# A nanobody against SdhE, one mutation at a time

The target was the FAD assembly factor SdhE from Pseudomonadota.

Target sequence: MTGDAELETRRKRLLYRSVYRGNKENDILLGQFAQAHIEGFGALELDQYERLLNTSDNDIFDWITGKADVPPEADTPVLRQLLAFKVRF

Starting nanobody (VHH): QVQLVESGGGLVQAGGSLRLSCAVSGRTSDTLNMGWFRQAPGKEREFVAGILVQSGFTYVADSAKGRFTISRDNAKNSVYLQMDSLKPEDTALYYCAARAFVTDSSGRTVARWTYWGQGTQVTVSS

Structure prediction before any mutation:
């Protein structure tokens, strides 16, 4: 069993969670983001992304739209990539 | 540096329409969102409408839904706020704003509504 196989399994699981959240806007935003970036995520980025996926859809949307400031504990490099990501609607 | 200059404000009767313009100049490569805020006398500044710069996705405050539309014209470097069905409670100084990553005093980069125009007055008479 290799660490690369464990990472790839984790990438597939988090991609599934990104696409099937049950919120139309966040499914599009997070699904496209994961499809574009998750293959390049190592363990650190996957930890940051999983923490983000555990956050409520409303908080994520408020951070993306600027309706709320990002709190310091959520302000990770992965979230910053999401804030700047070009989504197709 | 991003510079924002609003125009198009004025006096209008209730039920009428106005279109606000925001001329955008300077370095815009780090801009995440553009938006409109407003401040009525004696009240706190409030969000009105915004747009994700990269995707073009627009969103509006509940008080403006169905009445206000934000749009962007990249060729003219301009952002617009179309205001229809205006009410006296829409009377306010309207600001164009840009949200961008900026470096705070600790050296960390944070996303903030950092750039603001001078505002343009909208007065809706009953």
């Amino acid at each position: 069993m290799t660490g690369d196989a464990e990472l790839e399994t984790r990438r597939k699981r988090l991609l599934y969670r990104s696409v099937y959240r049950g919120n139309k806007e966040n499914d599009i935003l997070l699904g496209q983001f994961a499809q574009a970036h998750i293959e390049g995520f190592g363990a650190l980025e996957l930890d940051q992304y999983e923490r983000l996926l555990n956050t409520s859809d409303n908080d994520i949307f408020d951070w993306i739209t600027g309706k709320a400031d990002v709190p310091p504990e959520a302000d990770t490099p992965v979230l910053r990539q999401l804030l700047a990501f070009k989504v197709r609607f | 540096q991003v510079q924002l200059v609003e125009s198009g404000g004025g006096l209008v009767q209730a039920g009428g329409s106005l279109r606000l313009s925001c001329a955008v100049s300077g370095r815009t490569s780090d801009t995440l969102n553009m938006g409109w805020f407003r401040q009525a006398p004696g009240k706190e500044r409030e969000f009105v409408a915004g747009i994700l710069v990269q995707s073009g996705f627009t969103y509006v405050a509940d008080s403006a839904k169905g009445r206000f539309t934000i749009s962007r014209d990249n060729a003219k470097n301009s952002v617009y706020l179309q205001m229809d069905s205006l009410k006296p409670e829409d009377t306010a100084l309207y600001y164009c704003a840009a949200r961008a990553f900026v470096t705070d005093s600790s050296g960390r980069t944070v996303a903030r509504w950092t750039y603001w125009g001078q505002g343009t007055q909208v007065t809706v008479s009953s």

Nothing was measured at the bench: all structures and outcomes here were computed predictions. Numbering is sequential along each chain and follows no antibody scheme.

The starting design engaged SdhE with all three binding loops, CDR1 to CDR3. Binder Asn33, Tyr59, Arg99 and Trp113 hydrogen-bonded to the target backbone from Trp63 to Gly66, where a helix runs into a loop. Binder Phe57 lay against target Glu25, Phe61 and Phe89, while binder Leu32 and Phe101 rested on the target helix bearing Arg80, Leu83 and Ala84.

## Round 1: Gln54Asn

Gln54Asn, in CDR2, gave a better predicted binder than the start and became the current lead. Both amides lay against target Lys86, but asparagine also hydrogen-bonded to the backbone of target Ala84. Being one carbon shorter probably placed its amide better. Binder Phe47 also gained contact with target Lys67.

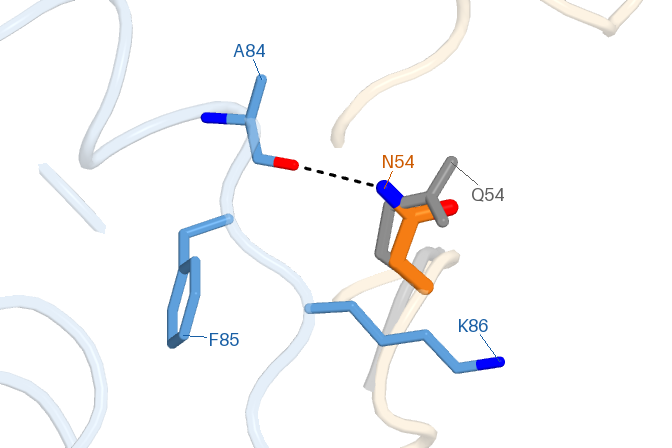
Gln54Asn, with the old side chain in gray, the new in orange, and target Ala84, Phe85 and Lys86 in blue. Throughout, dashed lines are the polar contacts of just the one model drawn; some don't hold up in repeat predictions, and the text doesn't count them.

## Round 2: Arg99Lys

In CDR3, Arg99Lys was predicted to be severely damaging and was dropped. Arginine had hydrogen-bonded to the backbone of target Trp63 and Ile64 and rested on Gly66. With lysine, the nanobody could not be placed reliably. Positive charge alone was apparently insufficient, perhaps because arginine's broad guanidinium group bridges backbone oxygens more readily.

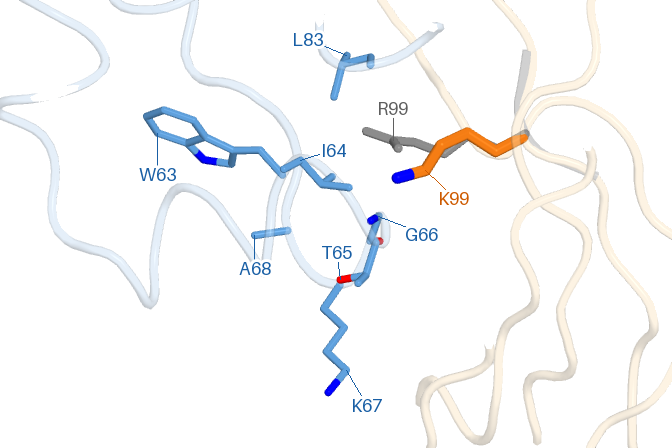
Arg99Lys, overlaid on the earlier design's pose, with target Trp63 through Ala68 and Leu83.

## Round 3: Phe57Arg

The CDR2 mutation Phe57Arg came out far behind the current lead in the prediction. The ring had nestled against target Glu25, Phe61 and Phe89, whereas arginine yielded no dependable complex. Despite the glutamate, this patch seemed to prefer a hydrophobic partner, and phenylalanine stayed.

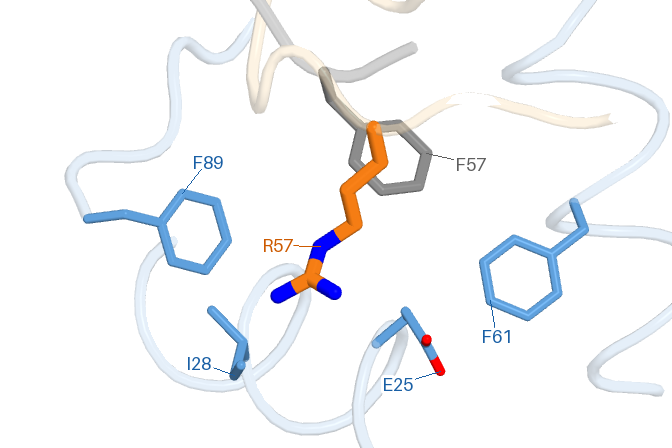
Phe57Arg with target Glu25, Ile28, Phe61 and Phe89.

## Round 4: Thr31Val

Thr31Val, in CDR1, was predicted to be advantageous and was carried forward. It exchanged a hydroxyl for a methyl group. Neither residue touched the target consistently, and binder Ser55 lost contact with target Phe89, so the contacts did not explain the gain.

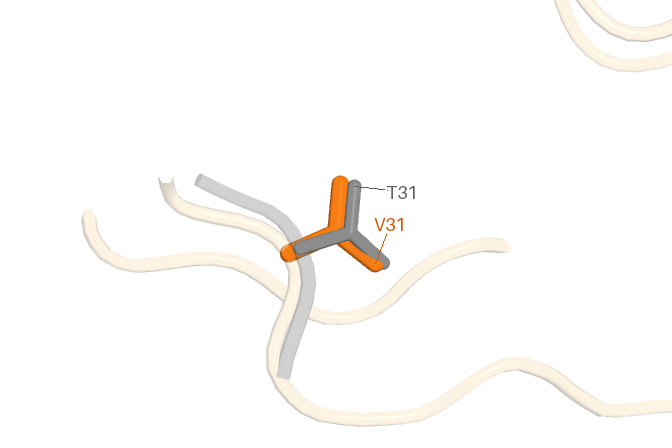
Thr31Val, with no target residue near enough to draw.

## Round 5: Arg112Gln

With Arg112Gln in CDR3, the nanobody was predicted to bind much more weakly, so the current lead stood. Arginine had lain against target Asp69 and formed a salt bridge with it, while neutral glutamine found no lasting partner. Losing that charge pair was a plausible cause.

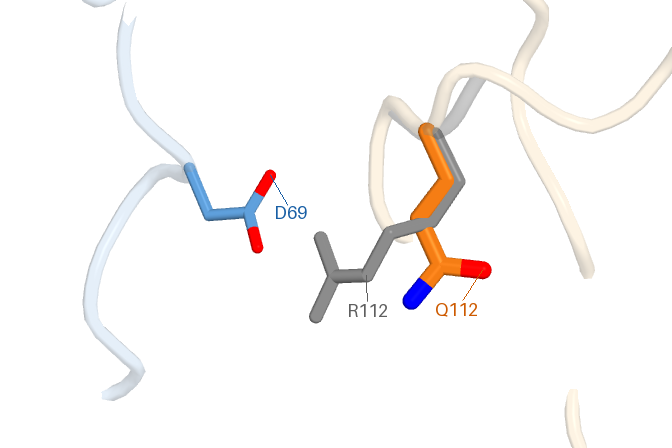
Arg112Gln with target Asp69.

## Round 6: Tyr59Gly

Tyr59Gly, in CDR2, came out ahead in the prediction and joined the current lead. Tyrosine had leaned on target Thr65 and hydrogen-bonded to its backbone; glycine only grazed it. Binder Arg99 also lost its bond to target Ile64, and binder Arg112 its packing against target Asp69.

In exchange, binder Phe47 reached target Gly66, while binder Asn54 met target Phe85 and formed a backbone-to-backbone hydrogen bond with target Val87. Removing the ring may have let the nanobody settle into a better fit.

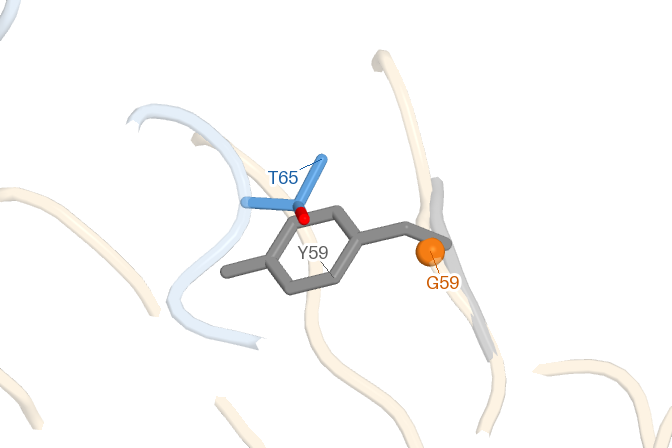
Tyr59Gly with target Thr65, the old binder overlaid on the new pose.

## Round 7: Gly59Asp

Gly59Asp was predicted to be tolerated, finishing about level with the current lead, and was not adopted. Aspartate contacted target Phe61, hydrogen-bonded to Thr65 and formed a salt bridge with Lys67, none of which glycine had done. It also sat near target Asp62, whose like charge may have cancelled those gains.

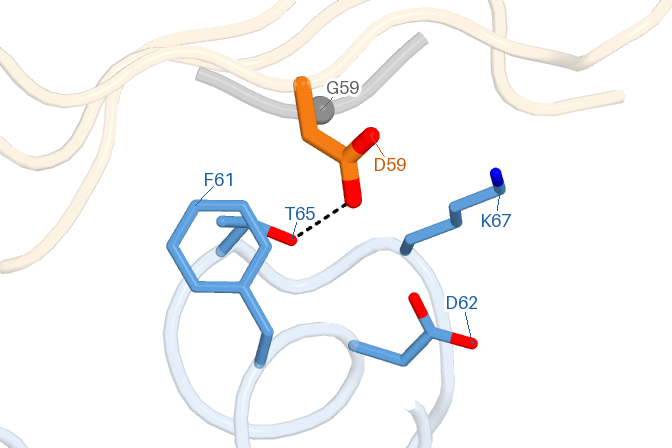
Gly59Asp with target Phe61, Asp62, Thr65 and Lys67.

## Round 8: Ala111Asp

A far poorer predicted binder resulted from Ala111Asp in CDR3, and it was discarded. Alanine had just brushed target Leu83; with aspartate, no trustworthy binding arrangement emerged. A carboxylate is costly to remove from water, and a neighbouring leucine probably offered nothing in return.

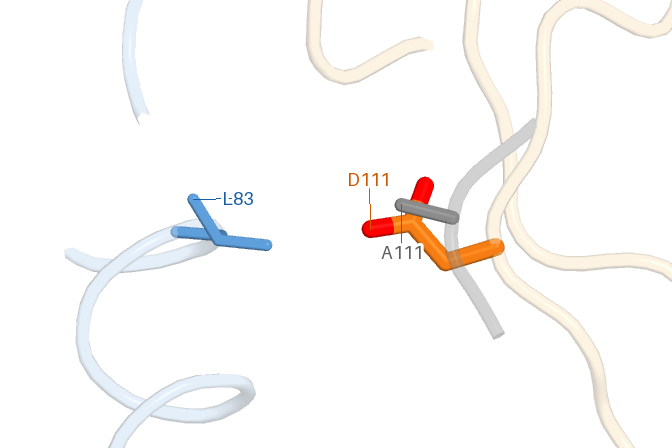
Ala111Asp, overlaid on the earlier design's pose, with target Leu83.

## Round 9: Gly59Phe

Back in CDR2, Gly59Phe fell far behind in the prediction, so glycine remained. Unlike glycine, the ring pressed against target Phe61 and Thr65, but the contacts that binder Phe47 and Asn54 had gained in round 6 disappeared. Since tyrosine also trailed glycine while aspartate matched it, aromatic bulk seemed to be the problem.

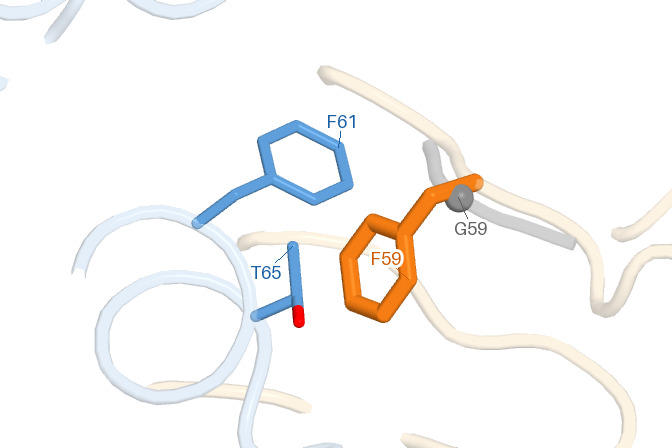
Gly59Phe with target Phe61 and Thr65, the old binder overlaid on the new pose.

## Round 10: Asn33Leu

Asn33Leu, in CDR1, was predicted to be highly damaging and was not kept. Asparagine had hydrogen-bonded to the backbone of target Ile64 and Thr65. Leucine's side chain is similar in size but cannot make such bonds, which likely explained why the variant's placement became uncertain.

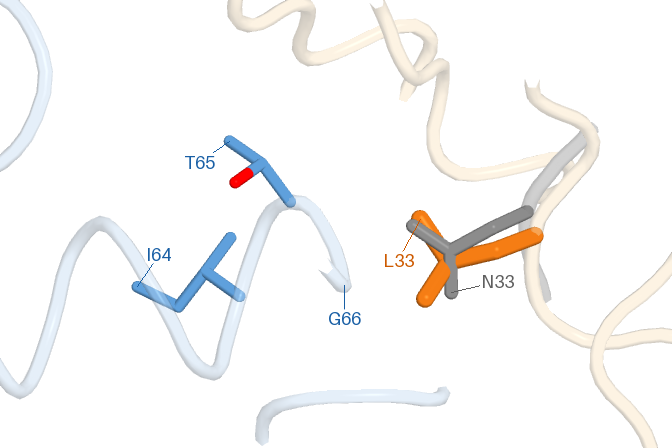
Asn33Leu with target Ile64, Thr65 and Gly66.

## Round 11: Phe101Met

The CDR3 variant Phe101Met was predicted to bind more weakly and was set aside. Phenylalanine had spanned target Arg80 and Leu83, whereas methionine kept only Arg80. Binder Leu32 picked up target Leu83, but binder Asn54 lost target Phe85. A flat ring may cover this helix better than a flexible chain.

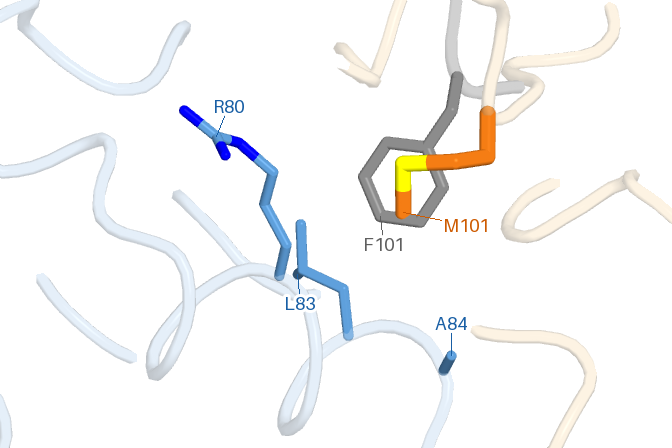
Phe101Met with target Arg80, Leu83 and Ala84.

## Round 12: Ala111Glu

Ala111Glu was a much poorer predicted binder, leaving the current lead unchanged. Where alanine had lightly touched target Leu83, glutamate left the docking unresolved. It fared like aspartate despite its longer reach, suggesting that negative charge, added size or both were unwelcome.

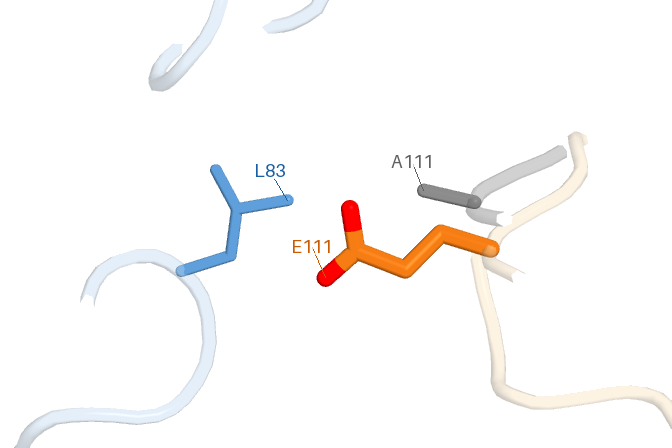
Ala111Glu, overlaid on the earlier design's pose, with target Leu83.

## Round 13: Leu52Ile

With Leu52Ile in CDR2, the design was predicted to bind more tightly and became the current lead. Isoleucine kept leucine's contact with target Ile64 and added Thr65. The two residues are hydrophobic isomers, so branching nearer the backbone probably suited the shape of this helix end.

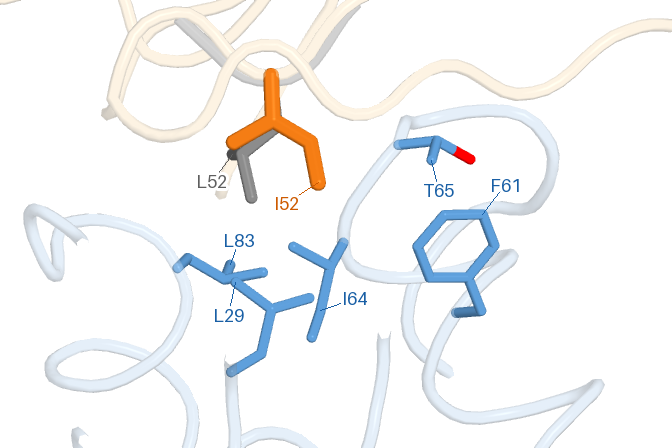
Leu52Ile with target Leu29, Phe61, Ile64, Thr65 and Leu83.

## Round 14: Leu32Tyr

The prediction put Leu32Tyr, in CDR1, far behind, and leucine was retained. Leucine had sat against target Ala84, whereas tyrosine met Leu83. Binder Asn54 lost its backbone bond to target Val87, and binder Phe57 and Arg99 parted from target Leu29 and Gly66, respectively. The larger side chain may have nudged the other loops out of position.

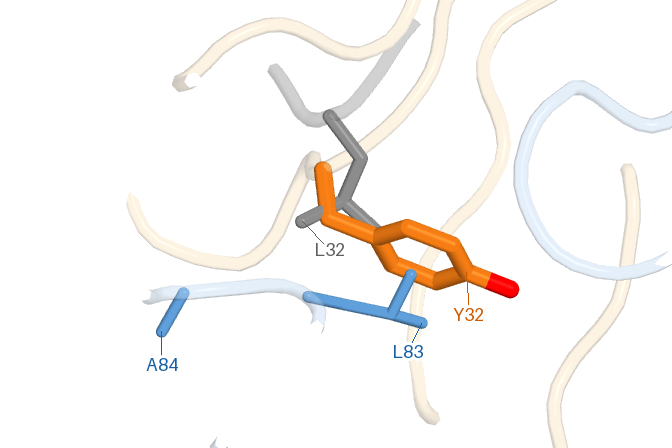
Leu32Tyr with target Leu83 and Ala84.

## Round 15: Thr58Tyr

Thr58Tyr, in CDR2, came out roughly even in the prediction and was not carried forward. Both residues merely skimmed target Phe61 and Thr65, so the extra bulk apparently neither added to the interface nor obstructed it.

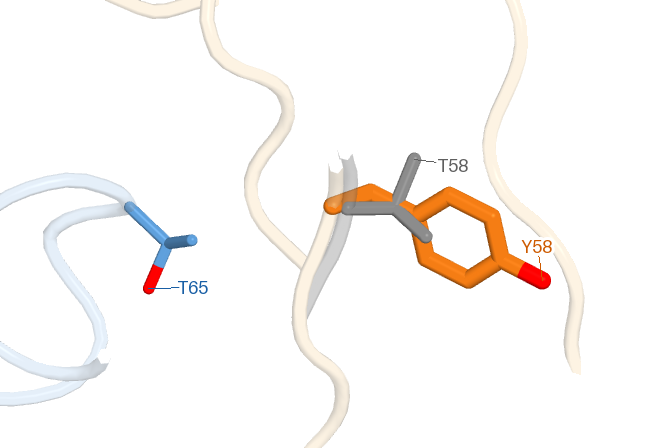
Thr58Tyr with target Thr65.

## Round 16: Ser55Lys

Ser55Lys, also in CDR2, made a poorer predicted binder and was dropped. Serine had tucked against target Val87, while lysine only brushed Phe89. Binder Asn33 lost its bond to target Ile64, and binder Asn54 its bond to target Ala84 and contact with Phe85. The long, charged side chain may have disturbed a close fit.

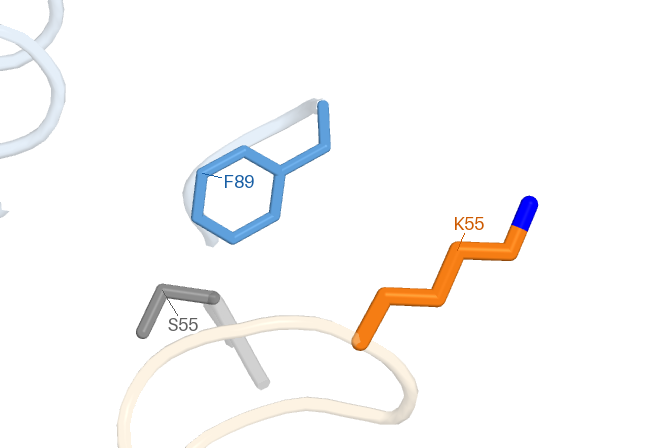
Ser55Lys with target Phe89, the old binder overlaid on the new pose.

## The resulting design

The best design combined Thr31Val, Leu52Ile, Gln54Asn and Tyr59Gly. It was a far better predicted binder than the start, with a confidently modelled interface.

Final sequence: QVQLVESGGGLVQAGGSLRLSCAVSGRTSDVLNMGWFRQAPGKEREFVAGIIVNSGFTGVADSAKGRFTISRDNAKNSVYLQMDSLKPEDTALYYCAARAFVTDSSGRTVARWTYWGQGTQVTVSS

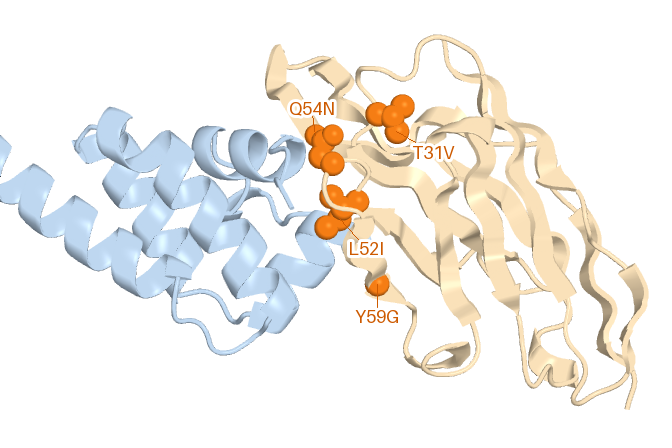
The whole final complex, with the target in pale blue, the binder in pale orange and side chains that differ from the start as orange spheres.

## What SdhE wants from a binder

The predictions favored hydrogen-bond donors facing the target backbone from Trp63 to Gly66, supplied by binder Asn33, Arg99 and Trp113, though the last was never varied. They also favored aromatic rings at binder Phe57, against the target patch around Phe61 and Phe89, and at binder Phe101, across target Arg80 and Leu83.

Elsewhere on the binder, compact side chains did well: leucine at 32, isoleucine at 52, asparagine at 54, serine at 55, glycine or aspartate at 59, and alanine at 111. Valine at 31 helped for no visible reason. Arginine was preferred to glutamine at 112, although it was not among the final interface contacts.

The predictions argued against aromatic bulk at binder positions 32 and 59, lysine at 55, arginine at 57, acids at 111, and replacements for Asn33 or Arg99 that preserve only size or charge.